# Side-chain replacements in a minibinder for bacterial thioredoxin

Our target was a bacterial thioredoxin: MIVRACPACGQRNRVPARHLASTGRCGGCRGSLPPLDTPLDVTTGEFDELIARSPVPVLVDFWAEWCGPCKQAAPELQTLARRLAGRGVVAKVNTEREPALARRFNIRSIPYFAVFRDGAKRAERTGLLPASELQRWIEQTG

We began with this 71-residue minibinder: QTLDEELAGLSDEEFARRLQELYRLYLARAEARGDEARAAKYREWLRIARDFAENPDPDPWIGIPIPEEEQ

Computed backbone of the complex, before any changes:
Amino acid sequence: MIVRACPACGQRNRVPARHLASTGRCGGCRGSLPPLDTPLDVTTGEFDELIARSPVPVLVDFWAEWCGPCKQAAPELQTLARRLAGRGVVAKVNTEREPALARRFNIRSIPYFAVFRDGAKRAERTGLLPASELQRWIEQTG
Amino acid sequence: QTLDEELAGLSDEEFARRLQELYRLYLARAEARGDEARAAKYREWLRIARDFAENPDPDPWIGIPIPEEEQ
């Protein structure tokens, strides 16, 4: 299940994937839960929910700990997630923790980026890219 | 298994029922201990879980609080 911490009170909240790009309220303090503005680390089950239910485009970064360029991509994904807040979601899949998901997409080179919309992969790219390039790409594809 | 793992495989309907069960339990424990702050919290959380069961997509939506596991 997808869980977010409230920025005001720290309470962990279950948030359905359909609401990651919208504003809601914390069940703990009734304060605002703004649109997600950081990359979301997902399991296979969370990935499946996210792709099936998101009303906005999702960019997914498939990465691994041994991959130097993947680590260089991390700050670009942070920047991208902030810029896309409310209109797109950035997710990360650790291919070592989720090998079956990596096999599903026949991942042969990482970092591997894919854009999903309406439950389907719309585009894919490999290799390190700056946040501005990723942003243009998801906005043109979604 | 952790609480997060137990909850992860549940439908919205199953999730709402399971949380109501947990919140009733935690409320009863808080009342038995005289911990009114926790009791007030779990009464509110129980209300949130019941409302979610009746309408899982309110506007504005409300995050469903996940209780911390006790050690």

The site lay mostly within the target's first few dozen residues, where arginines R12, R14, R18, R25 and R30 offered positive charge. A long binder loop ran across it, making backbone hydrogen bonds, while the binder's helices supplied further contacts. All the structures and changes in binding you will meet were computed, not measured.

## 1. E44Y

Let's begin in the binder's third helix, where E44 formed a salt bridge with target R30. With tyrosine there, the mutant ranked about level with the starting design, which remained our working design. The ring lay against R30, and binder W45 gained a hydrogen bond to the backbone of target G27, perhaps compensating for the lost charge pair.

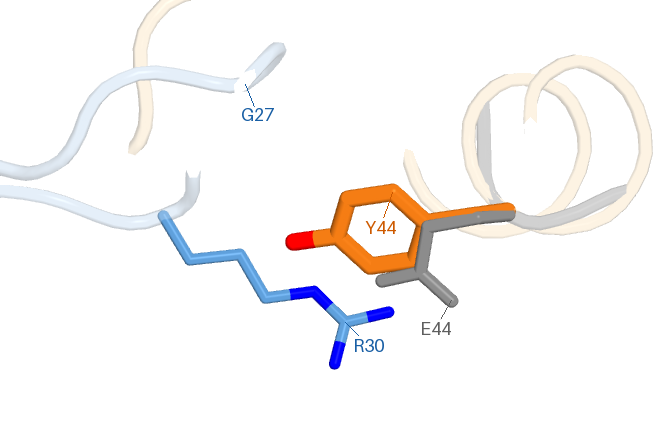
E44Y near target G27 and R30, with the old side chain gray, the new one orange and target residues blue. Here and below, any dashes link polar atoms that lie close in one sampled model; the text goes by what most predictions agree on, which may be fewer bonds.

## 2. F15L

In the binder's second helix, F15 rested against target R14. Leucine in its place was predicted to bind worse, and was dropped. It still touched R14, so the contacts offer little explanation, though a branched side chain may cover arginine less well than a flat ring.

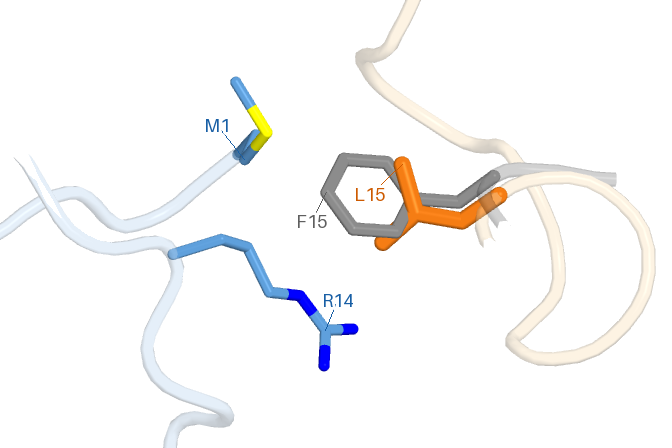
F15L beside target M1 and R14.

## 3. D12Q

Binder D12 made a salt bridge with target R14. Replacing it with glutamine was predicted to be neutral, leaving the working design unchanged. Glutamine had no lasting contact with the target, which suggests that this bridge contributed little.

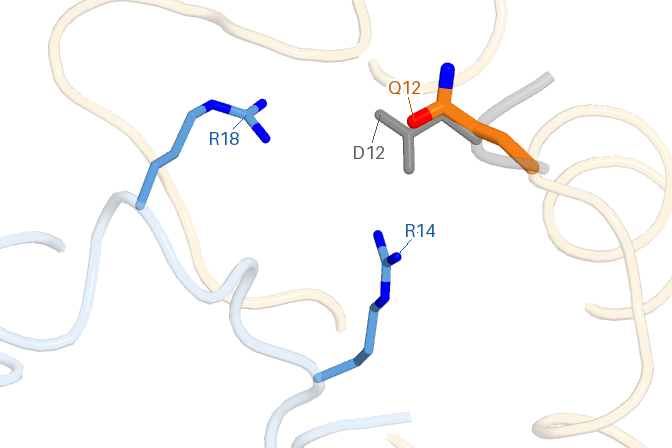
D12Q with target R14 and R18.

## 4. E44M

Now back to binder E44 and its bridge to target R30, this time with methionine. The mutant ranked lower and was set aside. Methionine only grazed target G27, G28 and R30, apparently giving up the charge pair without the compensating packing of tyrosine.

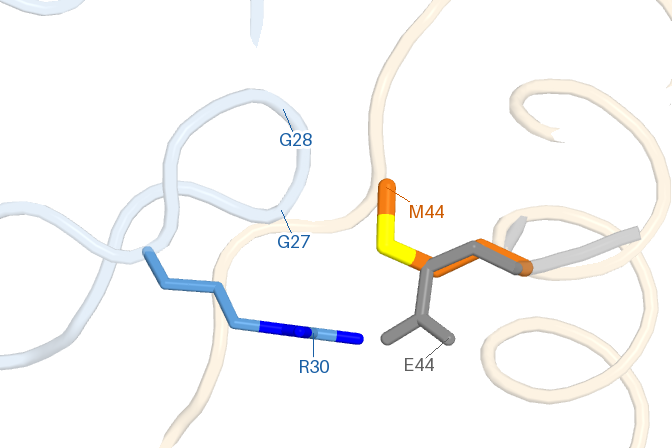
E44M near target G27, G28 and R30.

## 5. I66F

In the binder's loop, I66 touched target M1 and R14, while its backbone hydrogen-bonded to target Q11 and R12. Phenylalanine was predicted to be deleterious, so isoleucine stayed. The backbone bonds survived, but the ring lay against M1 and R12 and left R14, possibly because it fitted the space poorly.

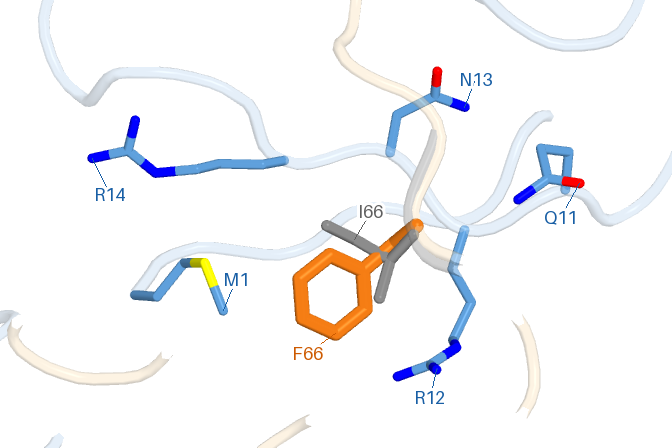
I66F among target M1, Q11, R12, N13 and R14.

## 6. W61R

Binder W61 nestled among target V15, H19, S22, T23, G24 and L33, hydrogen-bonding to S22 and the backbones of T23 and R25. The arginine mutant was predicted to bind far worse and was discarded.

Arginine kept the backbone bond to R25, but its side chain reached only H19. We probably lost a broad, well-fitted ring while bringing positive charge to an arginine-rich surface.

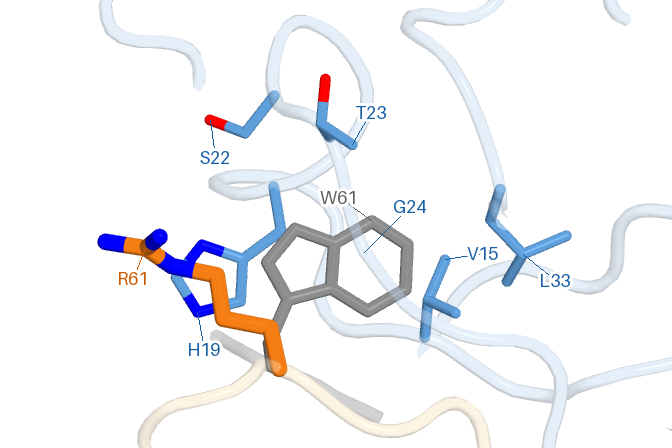
W61R with target V15, H19, S22, T23, G24 and L33.

## 7. E44D

Here we shortened binder E44, the partner of target R30, to aspartate. This mutant ranked higher and became the working design. The salt bridge persisted, and binder I48 now touched R30 too. One reading is that the shorter acid held the arginine where both residues could reach it.

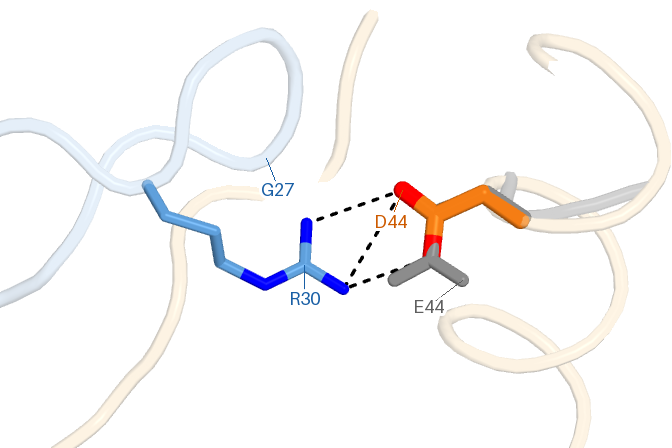
E44D beside target G27 and R30.

## 8. G63Y

Binder G63 made backbone hydrogen bonds to target R25 and G27. Tyrosine there barely changed the ranking and was not adopted.

Those bonds remained, and the ring met target N13, V15, P16, H19, G24 and L33, hydrogen-bonding to H19. But binder W61 lost target V15, and binder D57 lost target R18 and H19. The gains and losses may have cancelled.

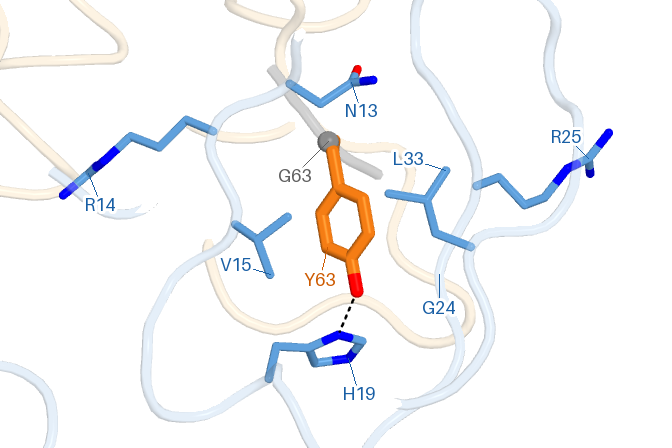
G63Y among target N13, R14, V15, H19, G24, R25 and L33.

## 9. I66Y

Binder I66, by now touching target M1, R12 and R14, was changed to tyrosine. Predicted binding worsened, and we kept isoleucine. Tyrosine preserved the backbone bonds and hydrogen-bonded to R14, but both it and binder L7 lost touch with M1. Taken with phenylalanine, this suggests that aromatic rings suit the position poorly.

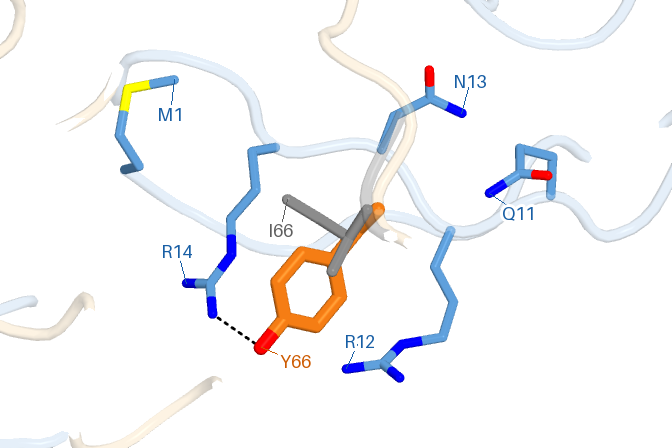
I66Y with target M1, Q11, R12, N13 and R14.

## 10. F15Q

Binder F15 lay against target M1 and R14 in the working design. With glutamine instead, the mutant was predicted to bind better, and we carried it forward alongside D44.

Glutamine still touched M1 and now hydrogen-bonded to R14. Notice how its neighbors regrouped: binder D4 and L7 engaged R14, while binder D12 exchanged that arginine for the backbone of M1. A slim, polar side chain may have let this network form.

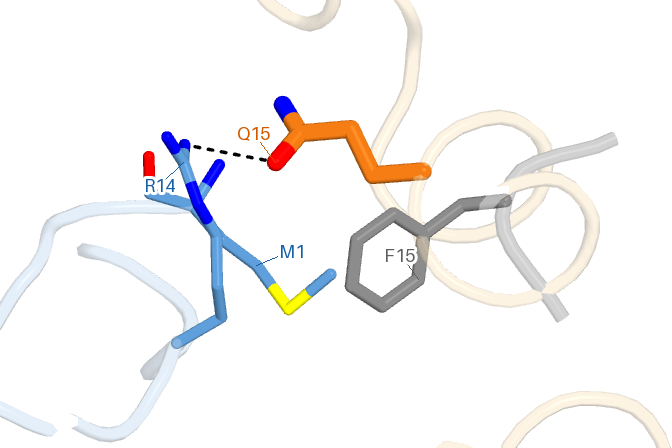
F15Q beside target M1 and R14.

## 11. I62Q

Binder I62 only brushed target R25, C26, G27 and R30. The glutamine mutant ranked lower and went no further. Glutamine settled against R25, while binder I48 lost contact with R30. Perhaps isoleucine helped shape the local packing despite touching the target so lightly.

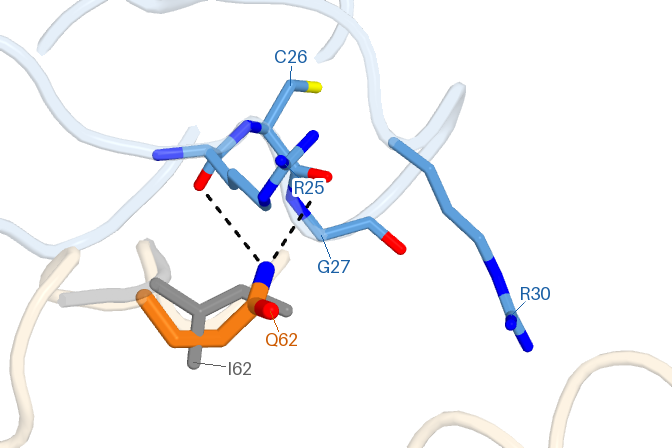
I62Q near target R25, C26, G27 and R30.

## 12. I48V

What about binder I48, which packed against target G27 and R30? Trimming it to valine was predicted to be neutral, and the working design stood. Valine scarcely reached either residue, so close packing here seemed dispensable.

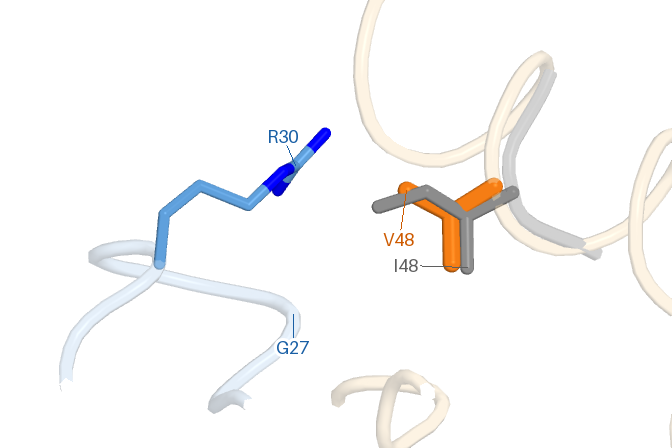
I48V with target G27 and R30.

## 13. P60G

Binder P60 leaned on target R25 from the loop. A glycine replacement ranked about the same and was not kept. Glycine hardly touched R25, and binder D57 lost its hydrogen bond to target H19. Apparently neither that bond nor proline's rigidity was essential.

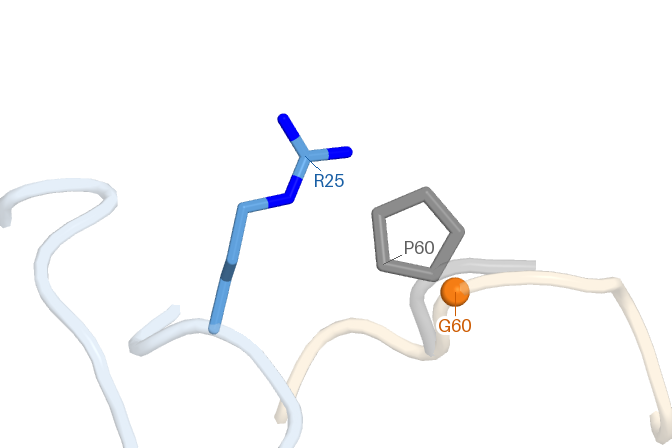
P60G beside target R25.

## 14. P60Q

We next tried glutamine for binder P60, still resting on target R25. Predicted binding was essentially unchanged, so proline remained. Glutamine found no consistent partner, and the bond from binder D57 to target H19 again disappeared, reinforcing the impression of a tolerant position.

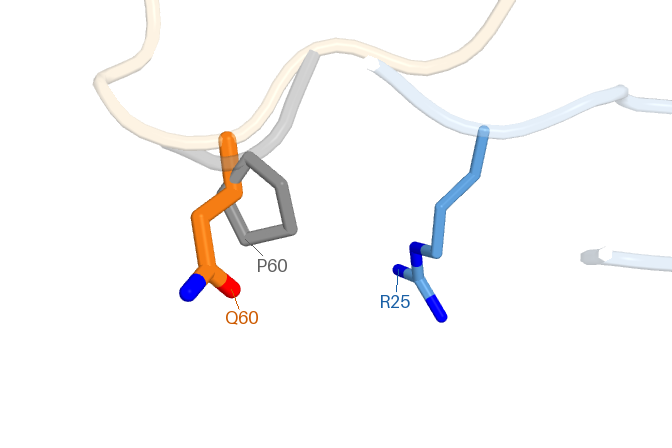
P60Q beside target R25.

## 15. Q71K

At the binder's C-terminus, Q71 made only glancing contact with target R12. Lysine made no appreciable difference to the ranking and was left out. It had no persistent target contact, so its charge probably sat too far away to matter.

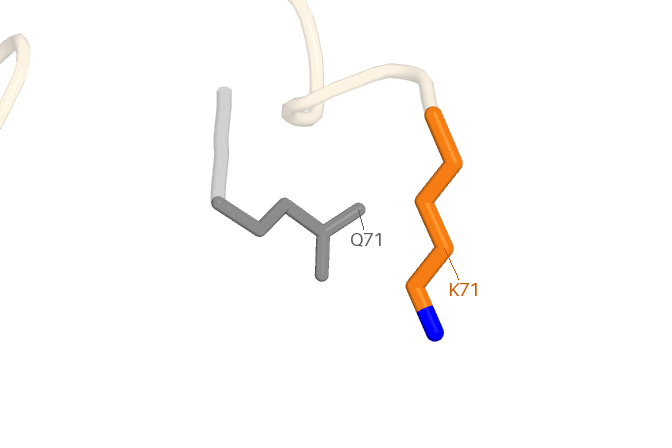
Q71K, with the old binder overlaid on the new pose and no target residue near enough to draw.

## 16. I62E

Consider binder I62 again, with its light contacts to target R25, C26, G27 and R30, now replaced by glutamate. This was predicted to be deleterious, and we retained isoleucine.

Glutamate did form a salt bridge with R25, but binder I48 again lost target R30. Since valine at 48 was tolerated, that loss may be only a symptom. Both polar replacements point toward a preference for a hydrophobic side chain at 62.

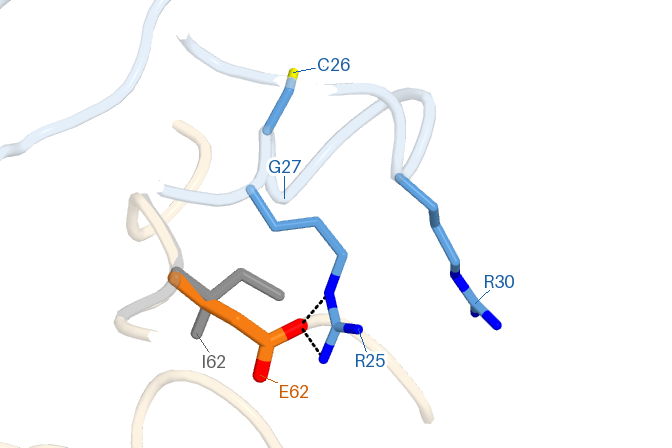
I62E near target R25, C26, G27 and R30.

## 17. Q15Y

Binder Q15 touched target M1 and hydrogen-bonded to target R14. The tyrosine mutant ranked far lower, so glutamine stayed.

Tyrosine kept both interactions, so a hydrogen bond alone was evidently not enough. Around it, binder D4 lost target R12, binder L7 lost R14, and binder D12 lost its bond to M1. The bulky ring probably disturbed the arrangement that glutamine allowed.

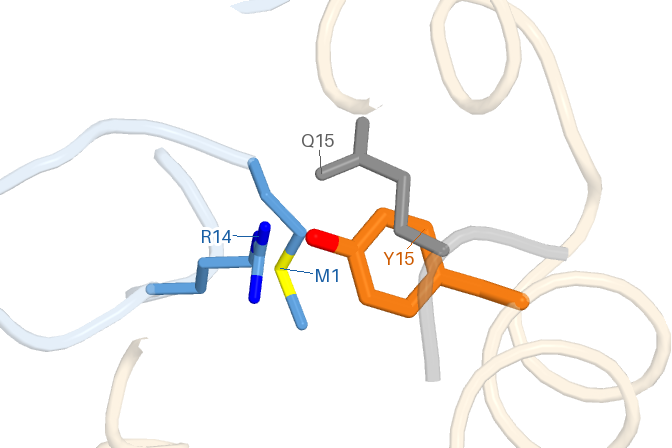
Q15Y with target M1 and R14.

## 18. G63Y

We revisited tyrosine at binder G63, whose backbone bonded to target R25 and G27, now with Q15 in the binder. This time the mutant was predicted to bind much worse, and glycine remained.

The ring met the same target residues as before, but without hydrogen-bonding to H19. Binder W61 lost target V15 and its bond to S22, and binder I48 lost target R30. Tyrosine seemed to compete with tryptophan for space in both backgrounds, though why the cost depended on binder position 15 is unclear.

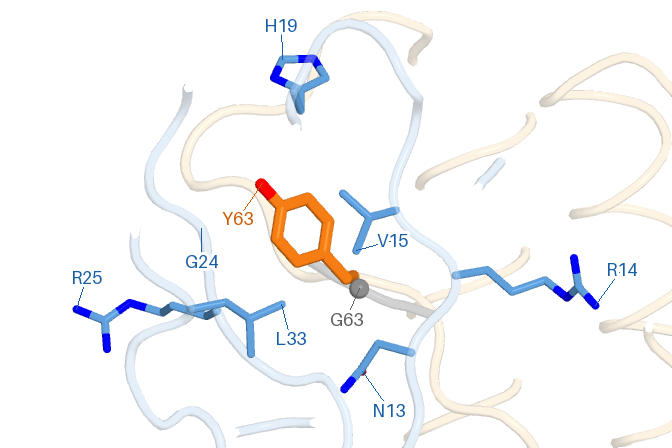
G63Y among target N13, R14, V15, H19, G24, R25 and L33.

## 19. E70D

Binder E70, in the tail, had no regular contact with the target. Aspartate was predicted to be neutral and was not adopted. It also stayed clear of the target, and although binder P56 lost a backbone bond to target R18, the tail's side chain appeared to matter little.

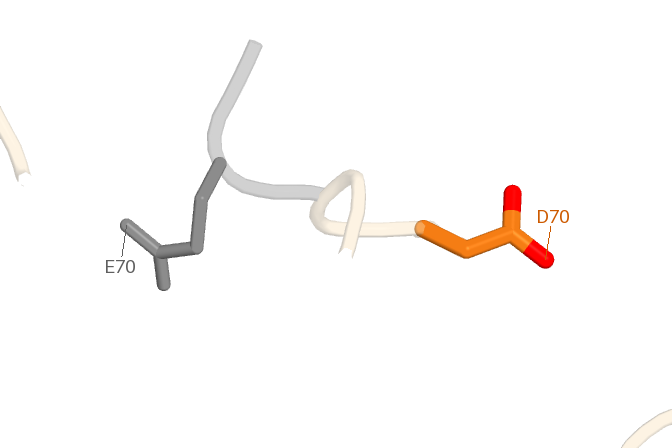
E70D, with the old binder overlaid on the new pose and no target residue close enough to show.

## What this target wants from a binder

The best design was mutant 10, carrying E44D and F15Q. It ranked higher than the start, and its interface was predicted with confidence.

Here is its sequence: QTLDEELAGLSDEEQARRLQELYRLYLARAEARGDEARAAKYRDWLRIARDFAENPDPDPWIGIPIPEEEQ

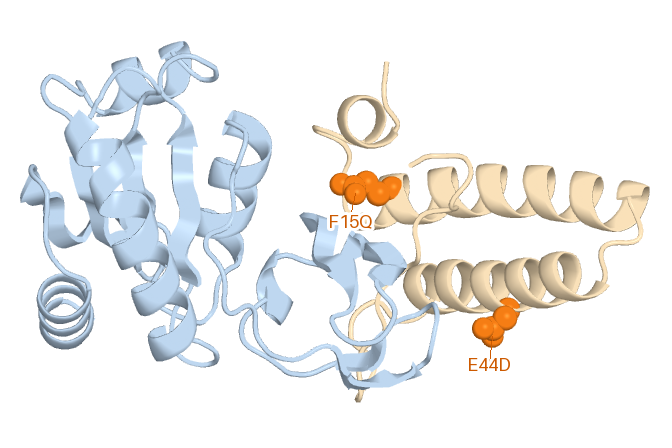
The final complex, with the target pale blue, the binder pale orange and the side chains that differ from the start as orange spheres.

So what should you take away? The predictions favor a binder loop whose backbone, at positions 61, 63, 64 and 66, hydrogen-bonds to target Q11, R12, R14, R25 and G27. On that loop, they favor tryptophan at 61 to fill the patch around target V15, H19 and L33, glycine at 63 to leave it room, and isoleucine at 62 and 66.

On the binder's helices, they favor a short acid at 44 facing target R30, and a slim, polar glutamine at 15 beside target M1 and R14. Binder positions 12, 48, 60, 70 and 71 tolerated the replacements tried.

The predictions argue against arginine at binder position 61, polar side chains at 62, aromatic rings at 66, methionine at 44, and leucine or tyrosine at 15. Tyrosine at 63 was neutral at best. Above all, look at a replacement's neighbors, because an added hydrogen bond or salt bridge often came with lost contacts elsewhere and worse predicted binding.